A nanobody against a Nonomuraea cupin

The target was a cupin from Nonomuraea, possibly a single domain of a larger protein. The site took in its N-terminal stretch, several nearby strands and loops, and a loop near the C-terminus. The binder was a 115-residue nanobody, numbered here sequentially rather than by an antibody scheme.

Target sequence: MESPKYSRSDAFVVRPDEKGVIYEYPNQSHALRISYMEVNGRRPGEPGKAFLEEDCTFAIYIIDGAGTIWIEGEEFKLGAQDVATVLAGKRWYVEGNLKYVTATTPAFYPEQSTMVDVNPG

Starting nanobody: QVQLVESGGALVQPGGSLRLSCAASGFTFSIYDMRWYRQAPGKEREWVAGMFIGYNVTSYEDSVKGRFTISRDDARNTVYLQMNSLKPEDTAVYYCNVYARRDYWGQGTQVTVSS

Predicted structure:
């Protein structure tokens, strides 16, 4: 069952809304996880919200498209072959029409992730 | 420690139905995504169905959509796979899966669809 290699048929396909898709692959390690993402709009989609990963750092490698990543009040343009890194503890969201790979370390787990306000009151 | 135990696999005729169960322990069941996979002899393992808690959605591989239904009972820490209109190509060992910083798998339950 455990394997160093997983095929597209192993991928769990999630459509979080009508505009996006996520391919998640099984992972034999706590140290690292890889995901494929398509965003056509905003992630998270809720206006004024951002994700906060309290324990996990991740990087994205842009395969195709154009967009923006917001990290703690600053926006960065994204295009093909760009890399962005979001350190643990930083609020973030992405927006645009993007296809990218995400590498996350340590491997993602839900207890460390929350959705927070971009402009806390 | 995370444990997943599948049950309910059986031999059935084409067109029949089965309900698989996966009893889970060792993690906070109500906040984790639960998934079913299957592997037929000589084939690569494939994802079948999943529940994505953060998005409150269920998802299915195309060949089972409309025939299979994933559900959960948080009080019993159990996820189910209702399989209807079974076909010979559904023959496989079915595995329950949870991602809790890594993927954990049960030992599987055998489903055989043949006349």
């Amino acid at each position: 069952m455990e394997s160093p290699k997983y095929s597209r048929s192993d991928a769990f396909v999630v459509r979080p809304d009508e505009k996006g898709v996520i391919y998640e692959y099984p992972n034999q390690s706590h140290a690292l996880r890889i995901s494929y993402m398509e965003v056509n709009g905003r992630r998270p989609g809720e206006p004024g919200k951002a994700f906060l990963e309290e324990d996990c750092t991740f990087a994205i490698y842009i395969i195709d498209g154009a967009g923006t990543i917001w990290i703690e009040g600053e926006e960065f343009k994204l295009g093909a072959q760009d890399v962005a890194t979001v350190l643990a503890g930083k609020r973030w969201y992405v927006e645009g029409n993007l296809k990218y790979v995400t590498a996350t370390t340590p491997a993602f787990y839900p207890e460390q992730s929350t959705m927070v306000d971009v402009n806390p009151g | 420690q995370v444990q997943l135990v599948e049950s309910g696999g059986a031999l059935v005729q084409p067109g029949g139905s089965l309900r698989l169960s996966c009893a889970a322990s060792g993690f906070t069941f109500s906040i984790y995504d639960m998934r079913w996979y299957r592997q037929a002899p000589g084939k690569e393992r494939e994802w079948v169905a999943g529940m994505f808690i953060g998005y409150n959605v269920t998802s299915y591989e195309d060949s089972v959509k409309g025939r299979f239904t994933i559900s959960r009972d948080d009080a019993r820490n159990t996820v189910y796979l209702q399989m209807n209109s079974l076909k010979p190509e559904d023959t496989a060992v079915y595995y329950c899966n949870v991602y809790a910083r890594r993927d954990y798998w049960g030992q599987g339950t055998q489903v055989t669809v043949s006349s």

All structures and outcomes below came from a structural model and are plausible predictions, unverified by experiment. Each step changed the nanobody and was compared with the parent sequence, meaning the best design up to that point.

Step 1. R101N replaced a CDR3 arginine that lay against target Y109. The change was predicted to be very damaging, and the model no longer placed the nanobody with confidence. Asparagine is probably too short to cover a tyrosine ring as arginine can.

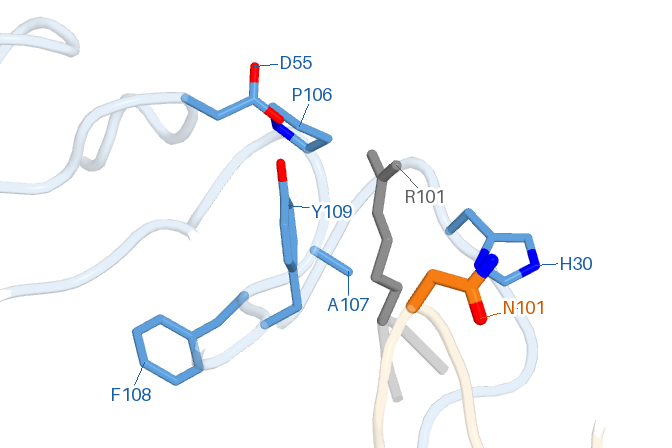
R101N overlaid on the parent's pose near target H30, F108 and Y109, with the old side chain gray, the new one orange and target residues blue. Each close-up shows one of several predicted models, with close polar atoms joined by dashes; a bond that most other predictions lack is treated as absent in the text.

Step 2. In I31L+V57W+Y99E, I31 had rested on target E111, and V57 had grazed target V14 and R15. Y99 had lain against target N27 and R33 and hydrogen-bonded to the F108 backbone. The calculation disfavored the combination, and no reliable pose emerged. Losing the tyrosine's ring and reach may have mattered, but the changes could not be separated.

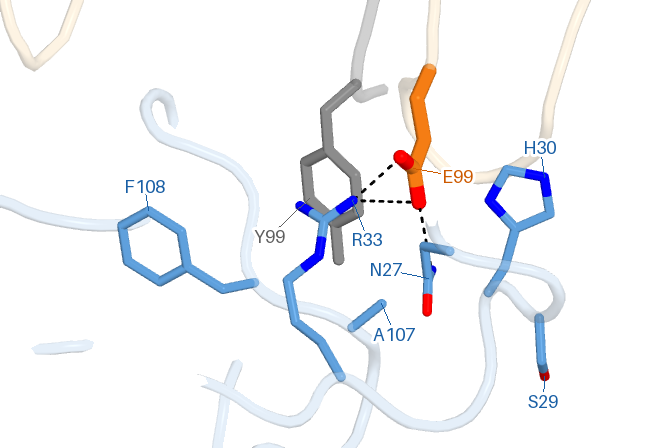
Y99E with target N27, R33 and F108.

Step 3. V57Q altered only the CDR2 valine at the edge of target V14 and R15. It was predicted to be tolerated, with no real gain, so the parent sequence stayed. Glutamine leaned on target R15 and hydrogen-bonded to its backbone, while the nanobody's Y55 lost touch with target I22. The gain and loss may have cancelled.

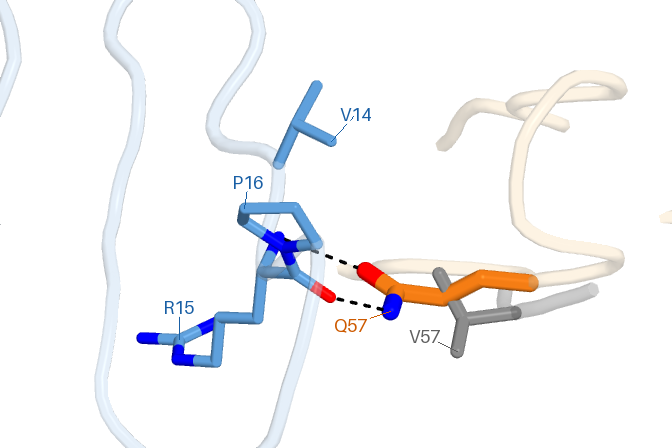
V57Q with target V14, R15 and P16.

Step 4. Y55R+Y99P+Y104R replaced three tyrosines. Y55 had covered target V14, P16 and I22 and hydrogen-bonded to R43, Y99 had reached the target's F108 backbone, and Y104 had no lasting contact. This variant was predicted to bind much more weakly, with no dependable pose. Arginine may have been repelled by target R43, and proline may have distorted CDR3.

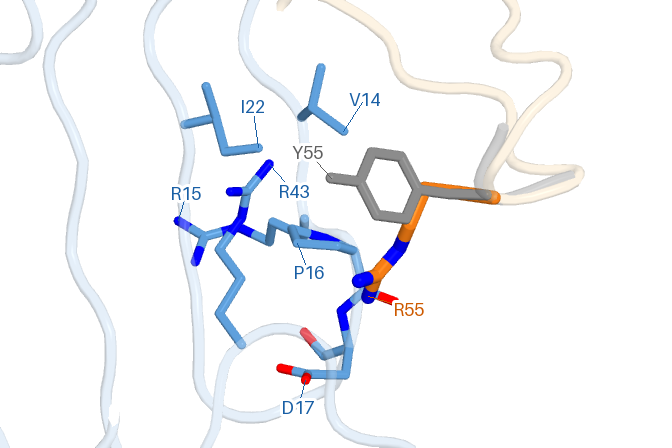
Y55R overlaid on the parent's pose near target V14, P16, I22 and R43.

Step 5. Y55R+S59T+R102N combined the same Y55 change with two others. S59 had hydrogen-bonded to the backbone of target V13, and R102 had formed a salt bridge with target E2 while resting on H30. The calculation strongly disfavored the set and left its placement uncertain. Asparagine cannot form a salt bridge, which was one of several possible costs.

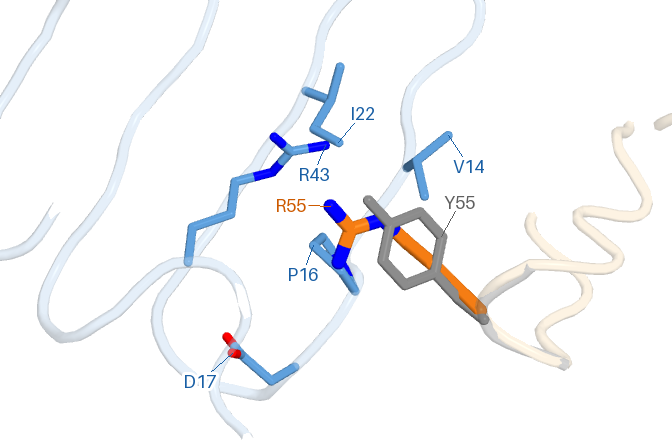
Y55R superimposed on the parent complex beside target V14, P16, I22 and R43.

Step 6. Y32R+Y55V+S59V replaced Y32, which had lain on target P110 and E111 and hydrogen-bonded to the latter. It also altered the residues facing target P16 (Y55) and V13 (S59). The predicted damage was large, and the pose was unreliable. All three positions lost a hydroxyl, and neither valine could supply a side-chain hydrogen bond.

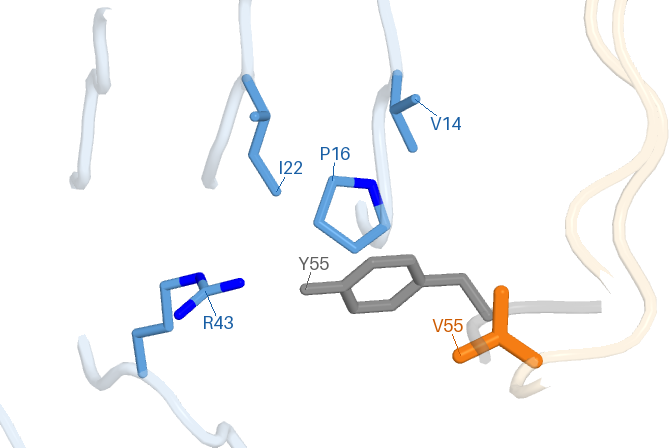
Y55V with target V14, P16, I22 and R43.

Step 7. R35V+Y99L+Y104A removed R35, which had pressed on target F12 close to the like-charged target R33. Y99 had also touched that arginine, whereas Y104 had no steady partner. Much weaker binding was predicted, without a trustworthy pose. Any relief of charge repulsion was apparently outweighed, perhaps by the loss of long side chains at 35 and 99.

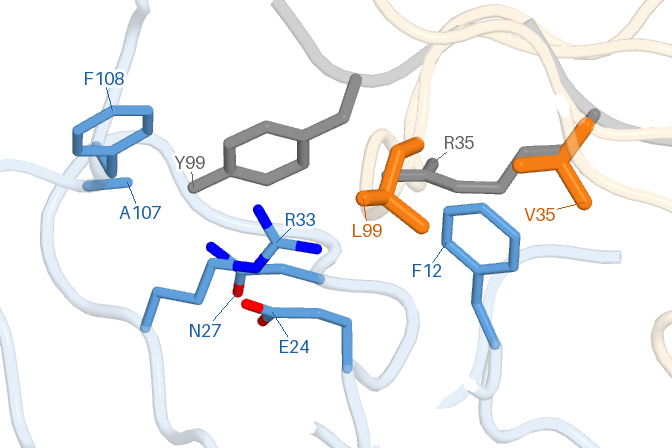
Y99L+R35V overlaid on the parent's pose near target F12, E24, R33 and F108.

Step 8. R35Y changed only that arginine on target F12. It was disfavored by the calculation, which could not settle on a pose. Since neither valine nor tyrosine had helped, arginine's flexible reach or its charge may have been worth more than the repulsion from target R33 cost.

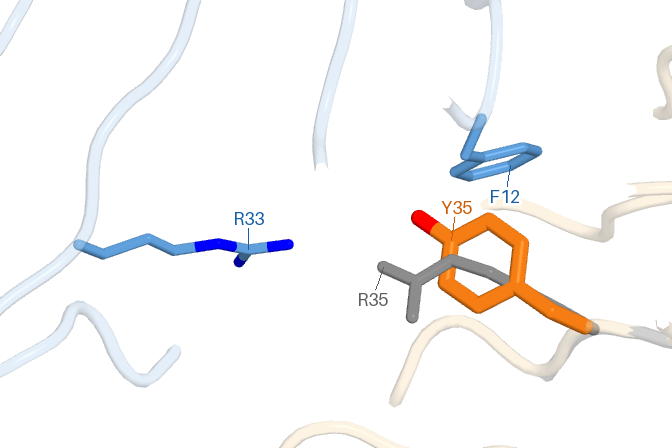
R35Y overlaid on the parent's pose near target F12 and R33.

Step 9. S59I replaced the CDR2 serine bonded to the target's V13 backbone. This alone was predicted to be severely damaging, and no convincing complex formed. Isoleucine has no hydroxyl and is branched, so it probably both lost the bond and crowded the strand.

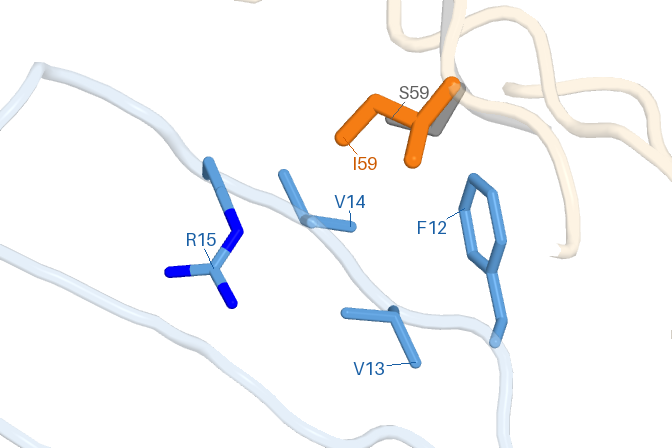
S59I overlaid on the parent's pose along target F12 to R15.

Step 10. F52Y+S59G+Y99F altered F52, which had sat on target F12 and V14, together with the hydrogen-bond partners of target V13 (S59) and F108 (Y99). The calculation went strongly against the variant and gave no secure pose. The hydroxyls lost at 59 and 99 were plausible causes, as was the extra bulk at 52.

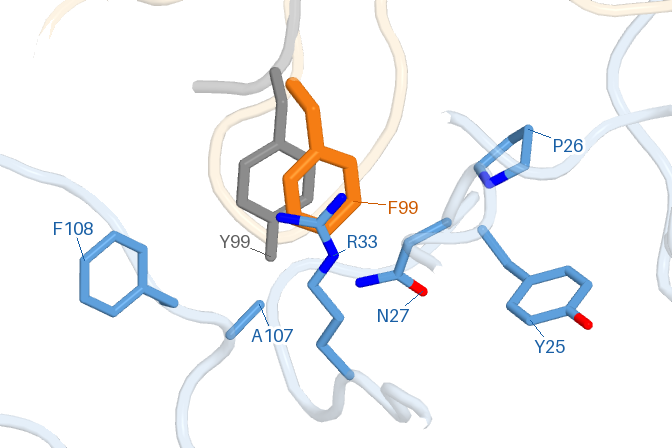
Y99F overlaid on the parent's pose near target N27, R33 and F108.

Step 11. In G50T+Y55G+Y99G, G50 had only brushed target F12, while Y55 had covered target V14, P16 and I22, and Y99 had met N27, R33 and F108. The nanobody was predicted to bind more weakly, and its position became uncertain. Glycine left nothing to fill the space of either ring, a likely cost.

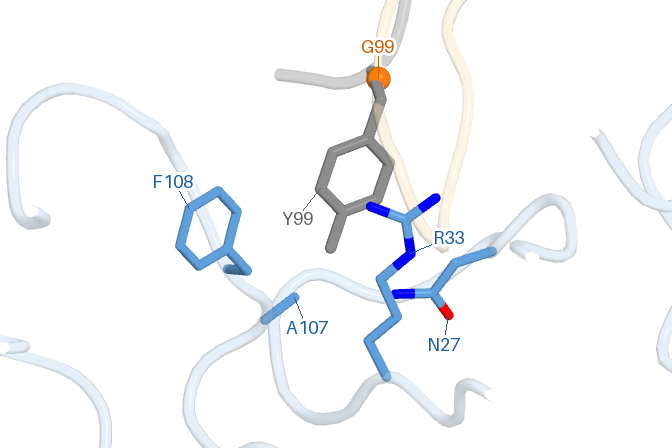
Y99G overlaid on the parent's pose near target N27, R33 and F108.

Step 12. V57I+S59T+Y104S changed V57, lightly touching target V14 and R15, S59, bonded to target V13, and the unengaged Y104. Together they were predicted to be highly damaging, with no reliable pose. Threonine kept a hydroxyl, so its extra methyl may have fitted poorly, although the other changes could have been responsible.

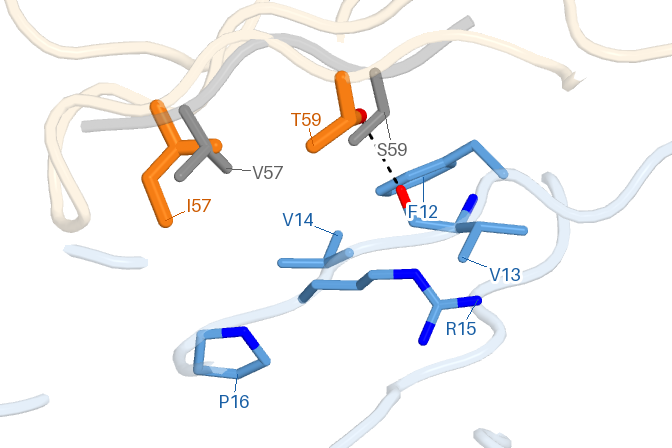
S59T+V57I with target F12 to P16.

Step 13. F52I replaced the phenylalanine lying on target F12 and V14. Binding was predicted to be far weaker, and the model could not place the variant confidently. Hydrophobicity alone was evidently insufficient, and isoleucine's branching near the backbone may have suited the space badly.

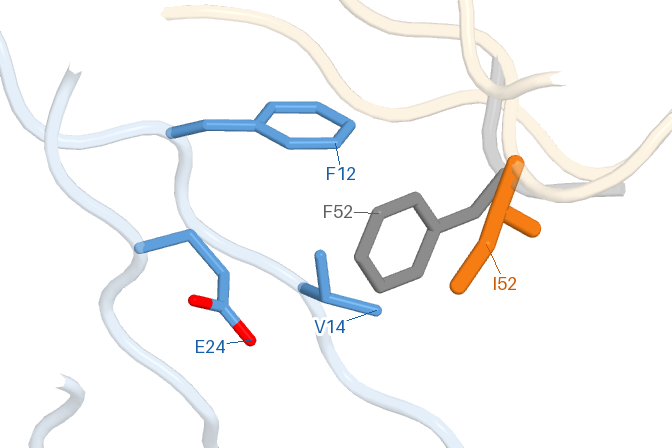
F52I overlaid on the parent's pose near target F12, V14 and E24.

Step 14. F52S replaced the same ring on target F12 and V14. The calculation strongly favored it, and it became the parent sequence. Serine still touched target V14 but no longer F12, so added contact did not explain the gain. A small, unbranched residue may have let CDR2 settle against the strand better than the bulkier ones did.

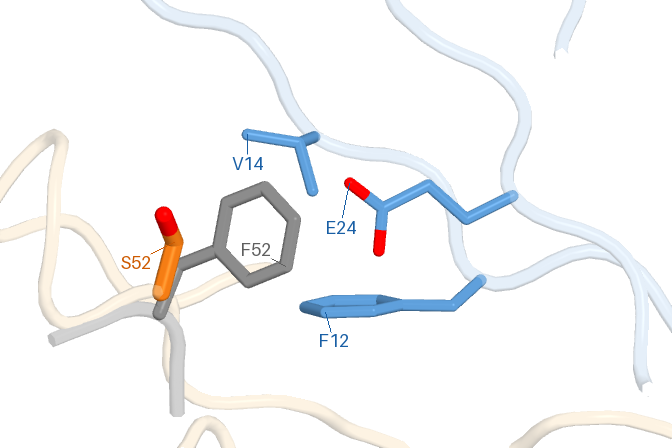
F52S with target F12, V14 and E24.

Step 15. T28V+S59D+Y104R was built on the F52S parent, in which T28 skimmed target E111, S59 bonded to target V13 and Y104 just reached target H30. A large loss of binding was predicted, and the pose was unresolved. Aspartate normally cannot donate a hydrogen bond as serine does, though its part was not isolated.

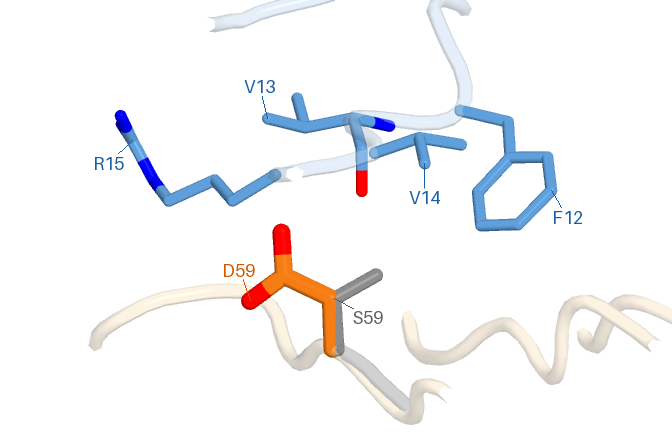
S59D overlaid on the parent's pose along target F12 to R15.

Step 16. D103E lengthened a CDR3 aspartate that had rested on target P26 and bonded to the N27 backbone through both its backbone and its side chain. The change was strongly disfavored by the calculation, leaving no credible pose. The charge was unchanged, so the extra methylene probably upset a precise hydrogen-bond geometry.

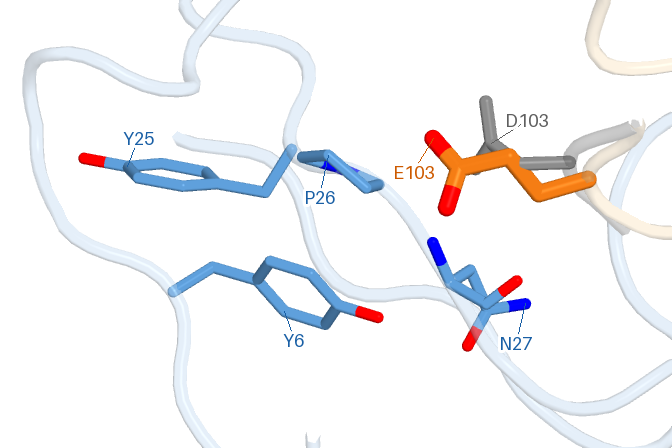
D103E overlaid on the parent's pose near target Y25, P26 and N27.

Step 17. In I31G+Y32S+A100S, I31 and Y32 had both lain on target P110 and E111, with Y32 hydrogen-bonded to E111, and A100 had grazed target H30. The set was predicted to be advantageous and was carried forward. G31 and S32 made no lasting contact, and S100 still only grazed H30. Elsewhere, the nanobody's R102 gained packing on target Q28 and a bond to its backbone, and S52 reached target F12. Its D33 left target F12, and its Y99 left target N27. Trimming CDR1 may have let the other loops reseat, but no single change could be credited.

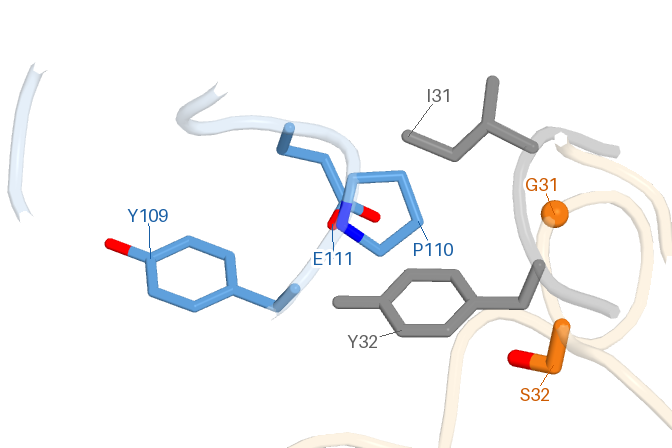
Y32S+I31G with target Y109, P110 and E111.

Step 18. G50S+S100T+R102S altered the light contacts of G50 with target F12 and of S100 with target H30. R102 had paired with target E2, lain along Q28, S29 and H30, and bonded to the Q28 backbone. The variant was predicted to bind far more weakly and lacked a firm pose. Serine has neither arginine's length nor its charge, making R102S the likeliest cause, though an unproven one.

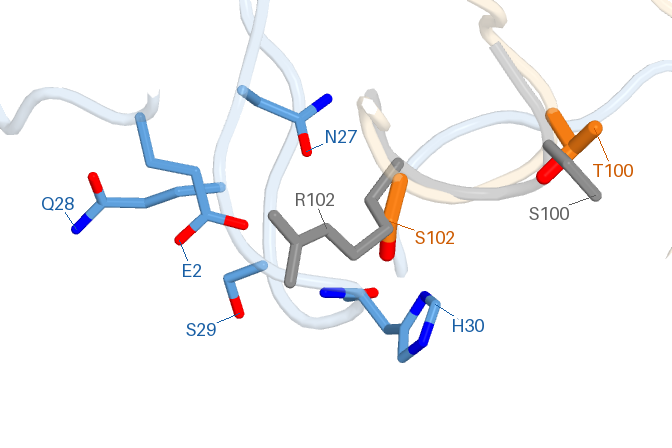
R102S+S100T overlaid on the parent's pose near target E2 and Q28 to H30.

Step 19. S59T+Y99P+Y104H changed the serine bonded to target V13, the tyrosine on target R33 and F108, and the tyrosine skimming target H30. The calculation disfavored it heavily and found no dependable placement. S59T and Y99P had each appeared in disfavored sets before, and either a crowded strand or a distorted CDR3 could have contributed.

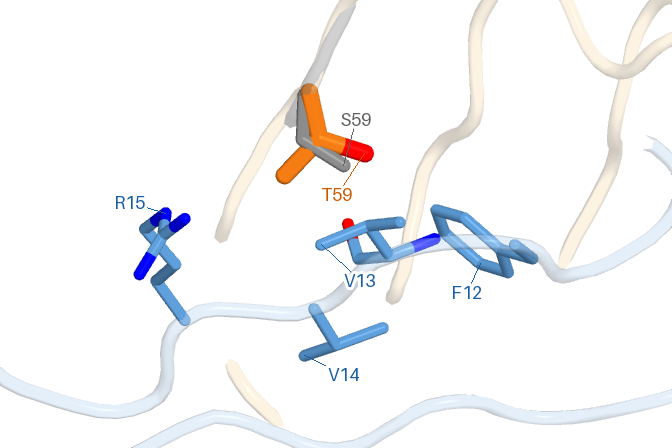
S59T overlaid on the parent's pose along target F12 to R15.

The best design overall came from step 17 and carried I31G+Y32S+F52S+A100S. It had a confidently modelled interface and was predicted to bind much more tightly than the starting nanobody.

Final nanobody: QVQLVESGGALVQPGGSLRLSCAASGFTFSGSDMRWYRQAPGKEREWVAGMSIGYNVTSYEDSVKGRFTISRDDARNTVYLQMNSLKPEDTAVYYCNVYSRRDYWGQGTQVTVSS

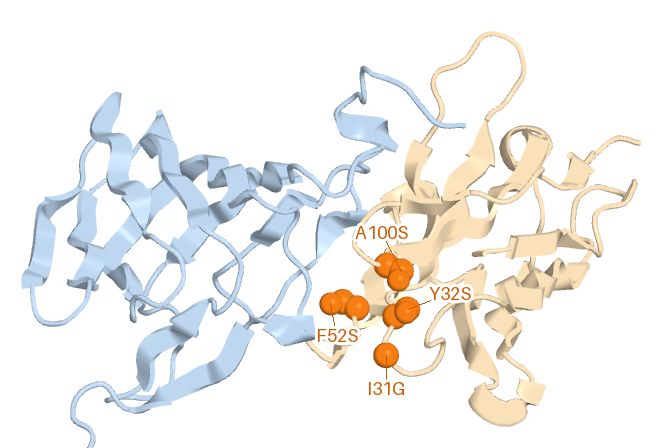
The final complex, with the target pale blue, the nanobody pale orange and side chains that differ from the start as orange spheres.

The predictions favored a binder that held the target's N-terminal stretch with its framework. The nanobody's Y37, E44, R45, W47, Y95 and W105 did this, including a salt bridge from R45 to target D10 and packing of W47 on target A11 to V13. None of these was varied, so their importance rested on contacts alone.

Along the target's F12 to V14 strand, the calculation favored a small serine at nanobody position 52, serine's hydroxyl at 59 and arginine at 35, which in the final model also paired with target E24. In CDR3 it favored arginine at 101 against target Y109 and aspartate at 103 against the target's N27 backbone. Y55, Y99 and R102 also appeared worth keeping for their packing and polar bonds, although they were only ever changed alongside other residues.

Position 57 accepted glutamine, and the CDR1 contacts with target P110 and E111 appeared dispensable. The predictions argued against bulky or branched side chains at 52 and 59, against trading away the arginines at 35 and 101, and against even a slight lengthening of D103.